# Editing a nanobody against RsfS

The surface this nanobody covers is a mix of strands, acidic loops and helix, with aromatic side chains lying among charged ones. It belongs to the target, ribosomal silencing factor RsfS from Chloroflexota. Every structure and binding effect described here is predicted, not measured.

Target sequence: MLIIVVLKINNHLIDQIIEIAESKQASDLILLDVSPDCDFADLFIIMSAETKRQIKSILDDIMIELKKNGLDKRRVDGDNTLEWVVIDYGDLIVHIFDEKNREKYSIENVWGKSKEIVRIQ

Starting nanobody: QVQLQESGGGLVQAGGSLRLSCAVSGILVSRSLVYWYRQAPGKQRELVAIIYGNGGTTYADSAKGRFTISRDNTKNTVYLQMDNLKPEDTAVYYCNAKQKYDDYWGQGTQVTVSS

A model of the two together, with the target as the first chain:
């Protein structure tokens, strides 16, 4: 029986994502509890990066590290352009924006009942 | 039991407009994450727009200023209004709805923009 299929996001894996992002100089990182507002996820992690190489590096290291801990992504979108990348882990959605798209959309501001858990500049 | 049906595609001249619809049954669009994607021949599928359960929206660069995602909760339908269409917008357009570990896809609708 492959138990890994039922492994869910947890605080350890969230901490690892944040550590990866910080080590690769991601900016304006927000961990947001969206569970009051929706049925599609519990958590968002939203961050910005300056270059396509930086975005690719963050994306790859997140996927590698979480897979080592038994959690594979369900879907990745935007990895062909590296301007806005979305990684779907079921309960958690990770958003990696370039700086122009982060500022224009301000995705974190559209969640009225959501609770900001972490903010790192 | 969850079904997504796209409609509204067709042939249109450059500079024209189309409105795509994604009619959804089996889940509520007001609590779902709904995407529009497109895929042109020989290219990878690309994200166009997202509408979140709370009504928030996000757009890919290729869609900004020309496309608008919206929804009608009473009809349980998500729309993509496409204005100022260009030949490079030619693609099959798909809607997708996500609920944590489940993804539901429509069959797609063809959009063809002639010069």
């Amino acid at each position: 029986m492959l138990i890994i299929v039922v492994l869910k996001i947890n605080n350890h894996l969230i901490d690892q994502i944040i550590e990866i992002a910080e080590s690769k100089q991601a900016s304006d990182l927000i961990l947001l509890d969206v569970s009051p507002d929706c049925d599609f996820a519990d958590l968002f992690i939203i961050m910005s990066a300056e270059t396509k190489r930086q975005i690719k590096s963050i994306l790859d290291d997140i996927m590698i590290e979480l897979k080592k801990n038994g959690l594979d992504k369900r879907r990745v979108d935007g990895d062909n352009t590296l301007e806005w990348v979305v990684i779907d882990y079921g309960d958690l959605i990770v958003h990696i924006f370039d700086e122009k798209n982060r500022e224009k959309y301000s995705i974190e501001n559209v969640w009225g009942k959501s609770k900001e858990i972490v903010r790192i500049q | 039991q969850v079904q997504l049906q796209e409609s509204g595609g067709g042939l249109v001249q450059a500079g024209g407009s189309l409105r795509l619809s994604c009619a959804v049954s089996g889940i509520l669009v007001s609590r779902s994450l709904v995407y529009w994607y497109r895929q042109a021949p020989g290219k990878q599928r690309e994200l166009v727009a997202i509408i979140y359960g709370n009504g928030g929206t996000t757009y890919a660069d290729s869609a900004k200023g020309r496309f608008t995602i919206s929804r009608d909760n009473t009809k349980n339908t998500v729309y993509l209004q496409m204005d100022n269409l260009k030949p490079e917008d030619t693609a099959v357009y798909y809607c997708n709805a996500k609920q944590k570990y489940d993804d539901y896809w429509g069959q797609g609708t063809q959009v063809t923009v002639s010069s």

Numbering is sequential along each chain, with no antibody scheme, and edited positions always belong to the binder. Each mutant is compared with the parent sequence, the best design so far.

## The charged patch

Y to Q at position 35, K to Y at position 100 and Y to K at position 101: good idea or bad idea for binding? Y35 rests against target R75, K100 forms a salt bridge with target D42, and Y101 hydrogen-bonds to target R74 and D91.

Result: Bad idea; predicted binding drops sharply, and the mutant has no reliable placement. Swapping the CDR3 lysine and tyrosine may separate both from their partners, though the edit at 35 could also matter.

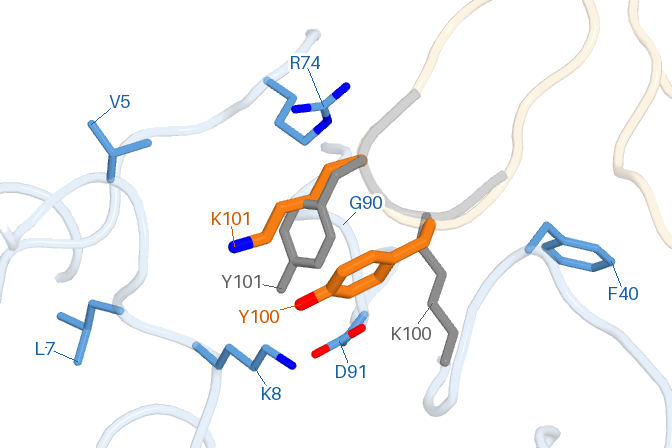
K to Y at 100 and Y to K at 101 near target F40, R74 and D91, with old side chains gray, new ones orange and target residues blue. These views use one predicted model apiece and draw its polar contacts as dashes; some don't hold up in repeat predictions, and the text doesn't count them.

Could S to P at position 32, K to L at position 98 and Y to F at position 101 cost the binder some grip? S32 grazes target F40, K98 bonds to target D88 and the backbone of F40 and G90, and Y101 bonds to target R74 and D91.

Result: Yes, the modelled grip loosens greatly, leaving the pose uncertain. Leucine and phenylalanine lack the polar tips of the residues they replace, a plausible cause.

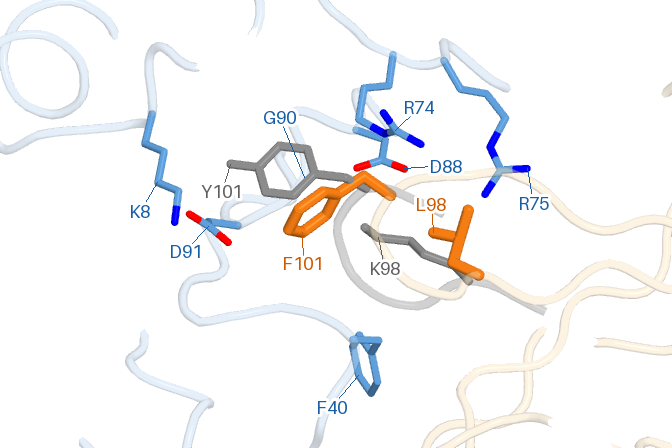
K to L at 98 and Y to F at 101 near target F40, D88 and D91.

Do R to Y at position 31, Y to E at position 35 and D to E at position 102 favour binding or disfavour it? R31 pairs with target D39, Y35 lies against target R75, and D102 only brushes target R74.

Result: They strongly disfavour it in the prediction, with no dependable pose. Losing a salt bridge and an aromatic contact together may be responsible.

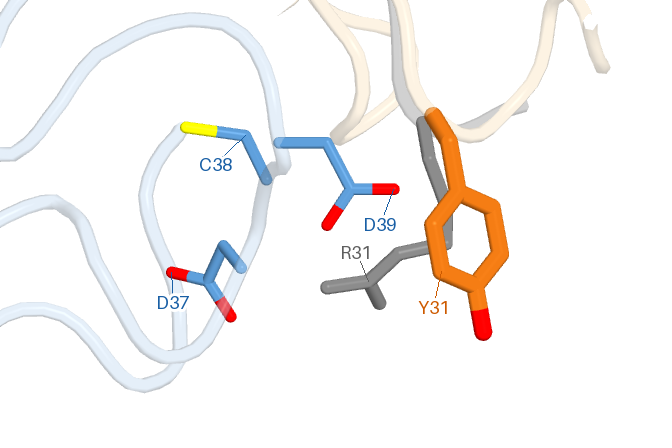
R to Y at 31 beside target D37, C38 and D39.

## The aromatic surface

Are L to I at position 33 and I to L at position 50 a good idea or a bad one? L33 sits against target F40, and I50 against target W84.

Result: Neither, really. Predicted binding holds about steady, and the parent sequence stays. I33 still meets F40, while L50 has no lasting contact and binder Y52 loses target I107. Those two lost contacts appear to matter little.

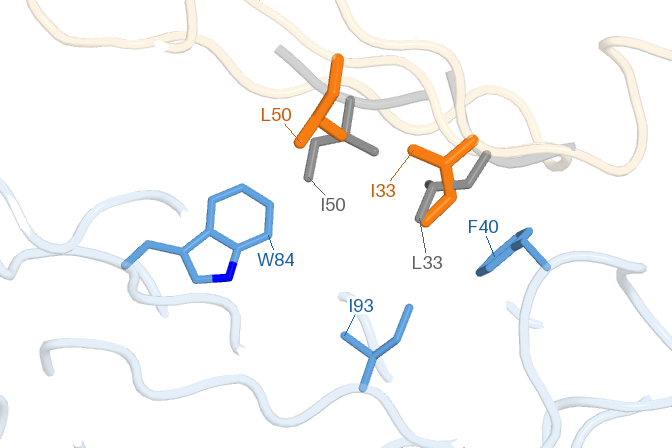
L to I at 33 and I to L at 50 near target F40, W84 and I93.

Could Y to P at position 101 weaken the binder's hold? The tyrosine lies along target R74, G90 and D91, bonding to D91 and, through its own backbone, to R74.

Result: Yes, the computed hold weakens, and the placement becomes doubtful. Proline removes the aromatic ring and hydroxyl and constrains the backbone, any of which could disturb CDR3.

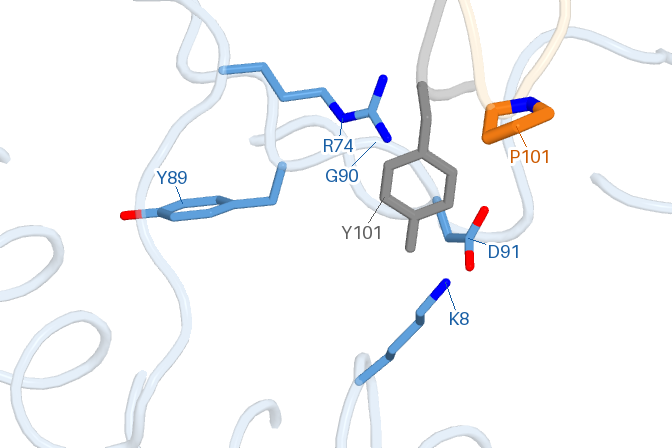
Y to P at 101 near target R74, G90 and D91.

Does Y to T at position 52 favour binding or disfavour it? This CDR2 tyrosine nestles among target F40, F44, I107 and W111.

Result: This single edit heavily disfavours predicted binding, and no convincing pose emerges. Threonine is probably too short to span that hydrophobic cluster.

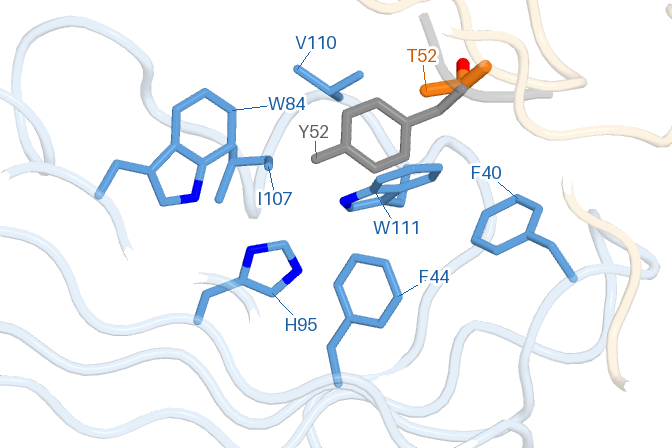
Y to T at 52 among target F40, F44, I107 and W111.

I to Y at position 50, N to I at position 54 and K to S at position 100: good idea or bad? I50 touches target W84, N54 bonds to the backbone of target V110, and K100 pairs with target D42.

Result: Bad idea; expected affinity falls steeply, and the complex is poorly defined. Extra bulk at 50 or the missing polar groups at 54 and 100 could each contribute.

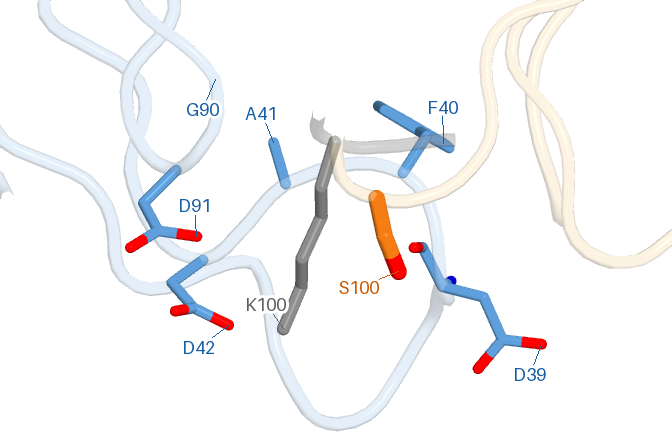
K to S at 100 near target D39, F40 and D42.

## The CDR3 salt bridges

Could L to S at position 33, K to R at position 100 and D to T at position 103 loosen the grip? L33 contacts target F40, while K100 and D103 form salt bridges with target D42 and R75, respectively.

Result: Yes, the predicted grip is far looser, with no trustworthy pose. Arginine keeps the charge at 100, so its different shape, the shorter serine or the lost acid may be responsible.

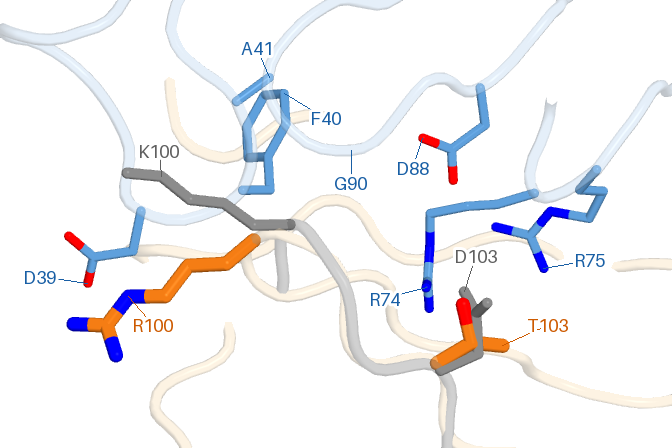
K to R at 100 and D to T at 103 near target F40, R75 and D88.

Do Y to H at position 35 and D to L at position 103 help binding or hinder it? Both original residues engage target R75, by packing and by charge, respectively. D103 also lies near the like-charged target D88.

Result: They greatly hinder modelled binding, and the placement is unresolved. Any relief of repulsion from D88 seems outweighed by disturbing two partners of R75.

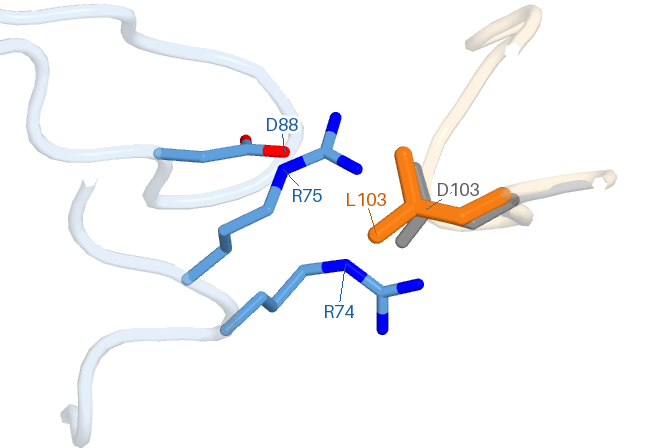
D to L at 103 near target R74, R75 and D88.

Are G to L at position 53 and K to L at position 100 a good idea for binding? G53 just skims target F40, while K100 runs along target D39, F40 and A41 and pairs with D42.

Result: No, computed affinity plunges, without a clear pose. Leucine cannot form the salt bridge at 100 and may crowd CDR2 at 53.

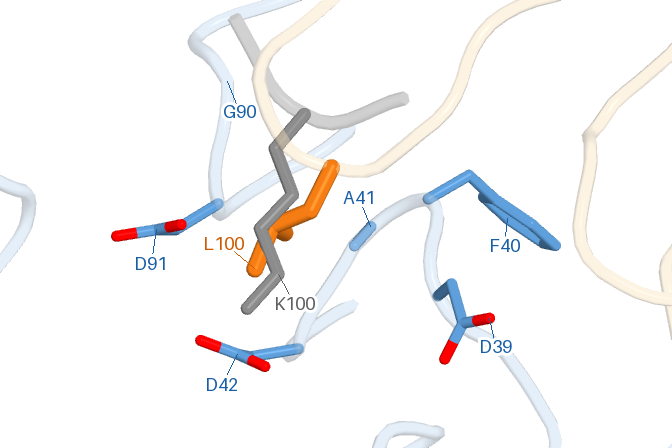
K to L at 100 near target D39, F40 and D42.

Could K to L at position 100 with D to H at position 103 cost some grip? The original residues pair with target D42 and R75, respectively.

Result: Yes, much of the predicted grip goes, and the pose is again unreliable. Removing both salt bridges is a likely cause, though their separate shares are unknown.

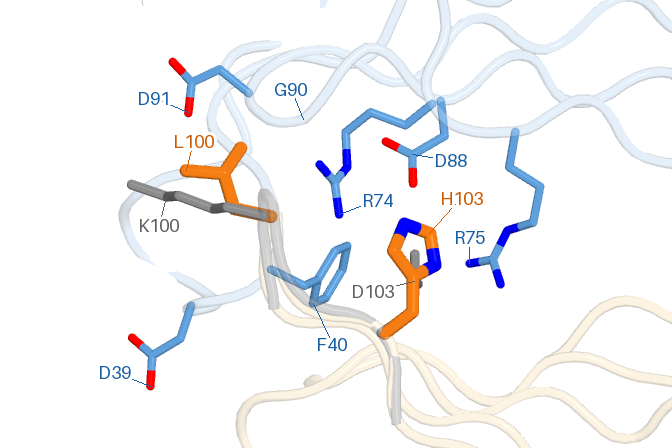
K to L at 100 and D to H at 103 near target D39, R75 and D88.

## The CDR1 and CDR2 contacts and their neighbours

Do L to T at position 28 and N to D at position 54 favour binding or disfavour it? L28 has no regular target contact, while N54 touches target W111 and bonds to the backbone of V110.

Result: They favour it in the model, and this mutant becomes the parent sequence. T28 likewise makes no regular contact, and D54 lies against V110 and W111 without the hydrogen bond. These contacts do not explain the gain.

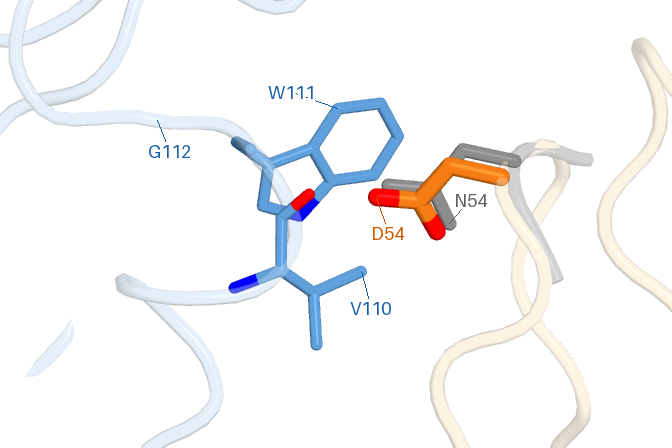
N to D at 54 beside target V110, W111 and G112.

V to F at position 29, T to M at position 58 and Q to G at position 99: good idea or bad? V29 has no persistent target contact, T58 rests on target W84, F97 and Y105, and Q99 grazes target D39 and F40.

Result: Good idea; predicted affinity rises greatly, and all three edits carry forward. The binder shifts on the target. M58 meets target D77, G78 and W84, G99 brushes target F40 and R74, and F29 stays out of regular contact. Binder T28 now hydrogen-bonds to target D39, while binder R31 leaves target C38 and D39 to pair with D37. A longer side chain at 58 and a more flexible CDR3 may suit this pose, but no edit is isolated.

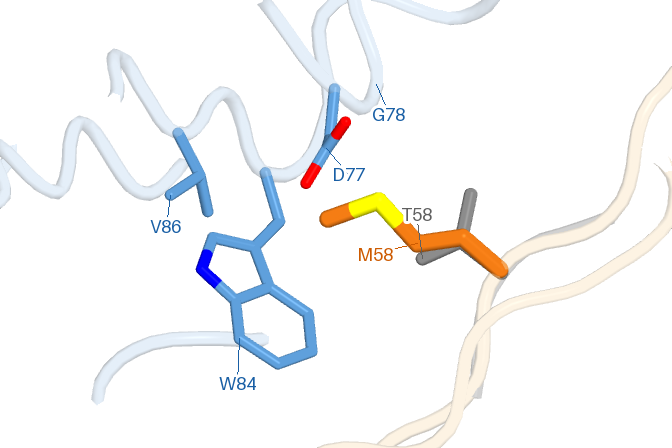
T to M at 58 near target D77, G78 and W84.

Could K to S at position 98, G to R at position 99 and Y to D at position 101 loosen the hold? K98 bonds to target D88, F40 and G90, G99 skims target F40 and R74, and the backbone of Y101 bonds to R74.

Result: Yes, the modelled hold is much looser. S98 bonds to target R75, R99 pairs with target D39, and D101 hardly reaches R74. Binder T28 loses D39, and binder Y37 loses its bond to R75. The new links apparently cannot replace these and the lysine's network.

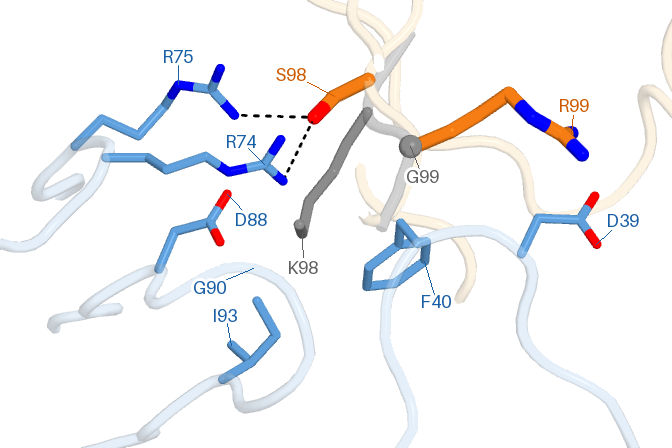
K to S at 98 and G to R at 99 near target D39, R75 and D88.

Do G to Y at position 56 and D to M at position 103 favour binding or disfavour it? G56 lightly touches target W84 and Y105, and D103 pairs with target R75.

Result: They strongly disfavour predicted binding, leaving no credible pose. The salt bridge cannot survive, and tyrosine may not fit where glycine sits.

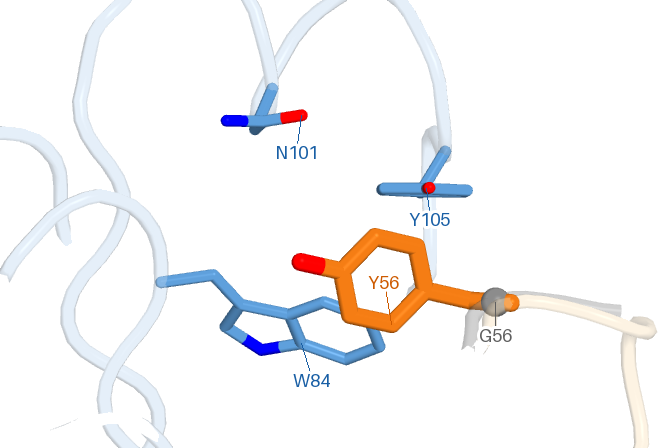
G to Y at 56 near target W84, N101 and Y105.

Are M to T at position 58 and G to R at position 99 a good idea or a bad one? M58 covers target D77, G78 and W84, while G99 brushes target F40 and R74.

Result: A bad one; expected binding drops sharply, and the pose moves. T58 keeps only W84, and R99 grazes target D39 and F40. Binder T28 and R31 lose their bonds to target D39 and D37, respectively. This suggests that M58, G99 or both support the parent sequence's pose.

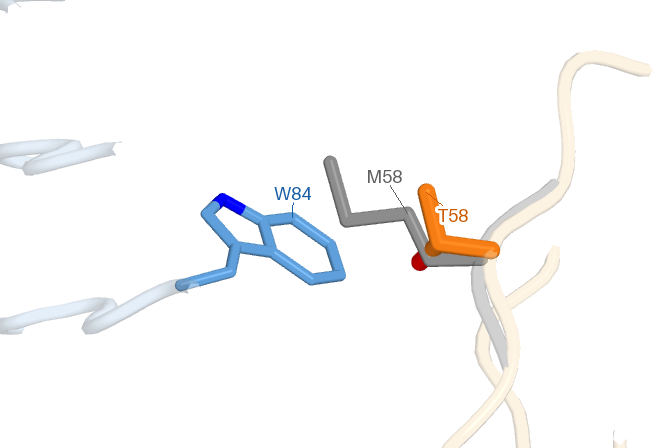
M to T at 58 beside target W84.

Could L to Q at position 33 cost the binder some grip? The CDR1 leucine rests against target F40.

Result: No, the predicted grip tightens, and the edit is kept. Q33 still lies against F40. Glutamine may combine enough reach with polarity suited to the charged surroundings, but no new bond accounts for the gain.

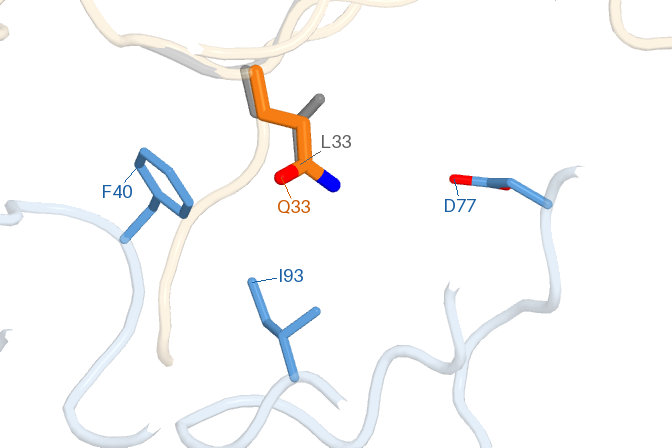
L to Q at 33 near target F40, D77 and I93.

## What the target wants from a binder

That last mutant is the best overall, with a confidently modelled interface and far better predicted binding than the start. It carries T28, F29, Q33, D54, M58 and G99.

Final nanobody: QVQLQESGGGLVQAGGSLRLSCAVSGITFSRSQVYWYRQAPGKQRELVAIIYGDGGTMYADSAKGRFTISRDNTKNTVYLQMDNLKPEDTAVYYCNAKGKYDDYWGQGTQVTVSS

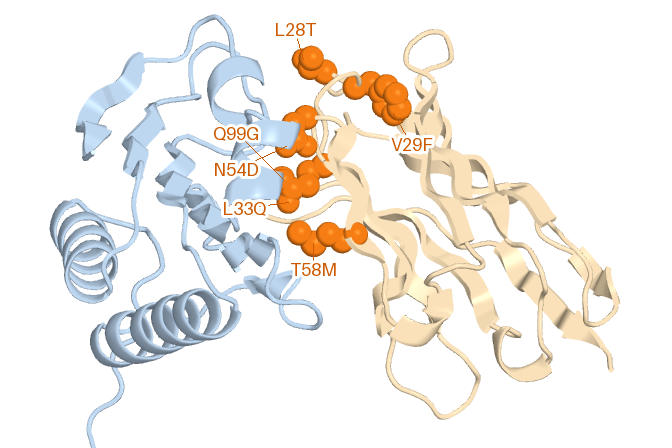
The final complex, with the target pale blue, the binder pale orange and side chains that differ from the start as orange spheres.

The predictions favour a CDR3 with matched charges: lysines at 98 and 100 for target D88 and D42, and aspartate at 103 for target R74 and R75. They also favour tyrosine at 35, bonding to target R75 and D77, and at 52, now against target D77, W84 and V86. The best pose has methionine at 58 over target W84, glycine at 99, and binder T28 and R31 engaging target D39 and D37. Position 33 meets target F40 and does best with glutamine among the residues tried.

The clearest edits to avoid are threonine at 52 and proline at 101, each of which lowers predicted binding alone in the starting design. Every mutant that alters 35, 98, 100 or 103, or puts arginine at 99, also fares far worse in prediction, though always alongside other edits.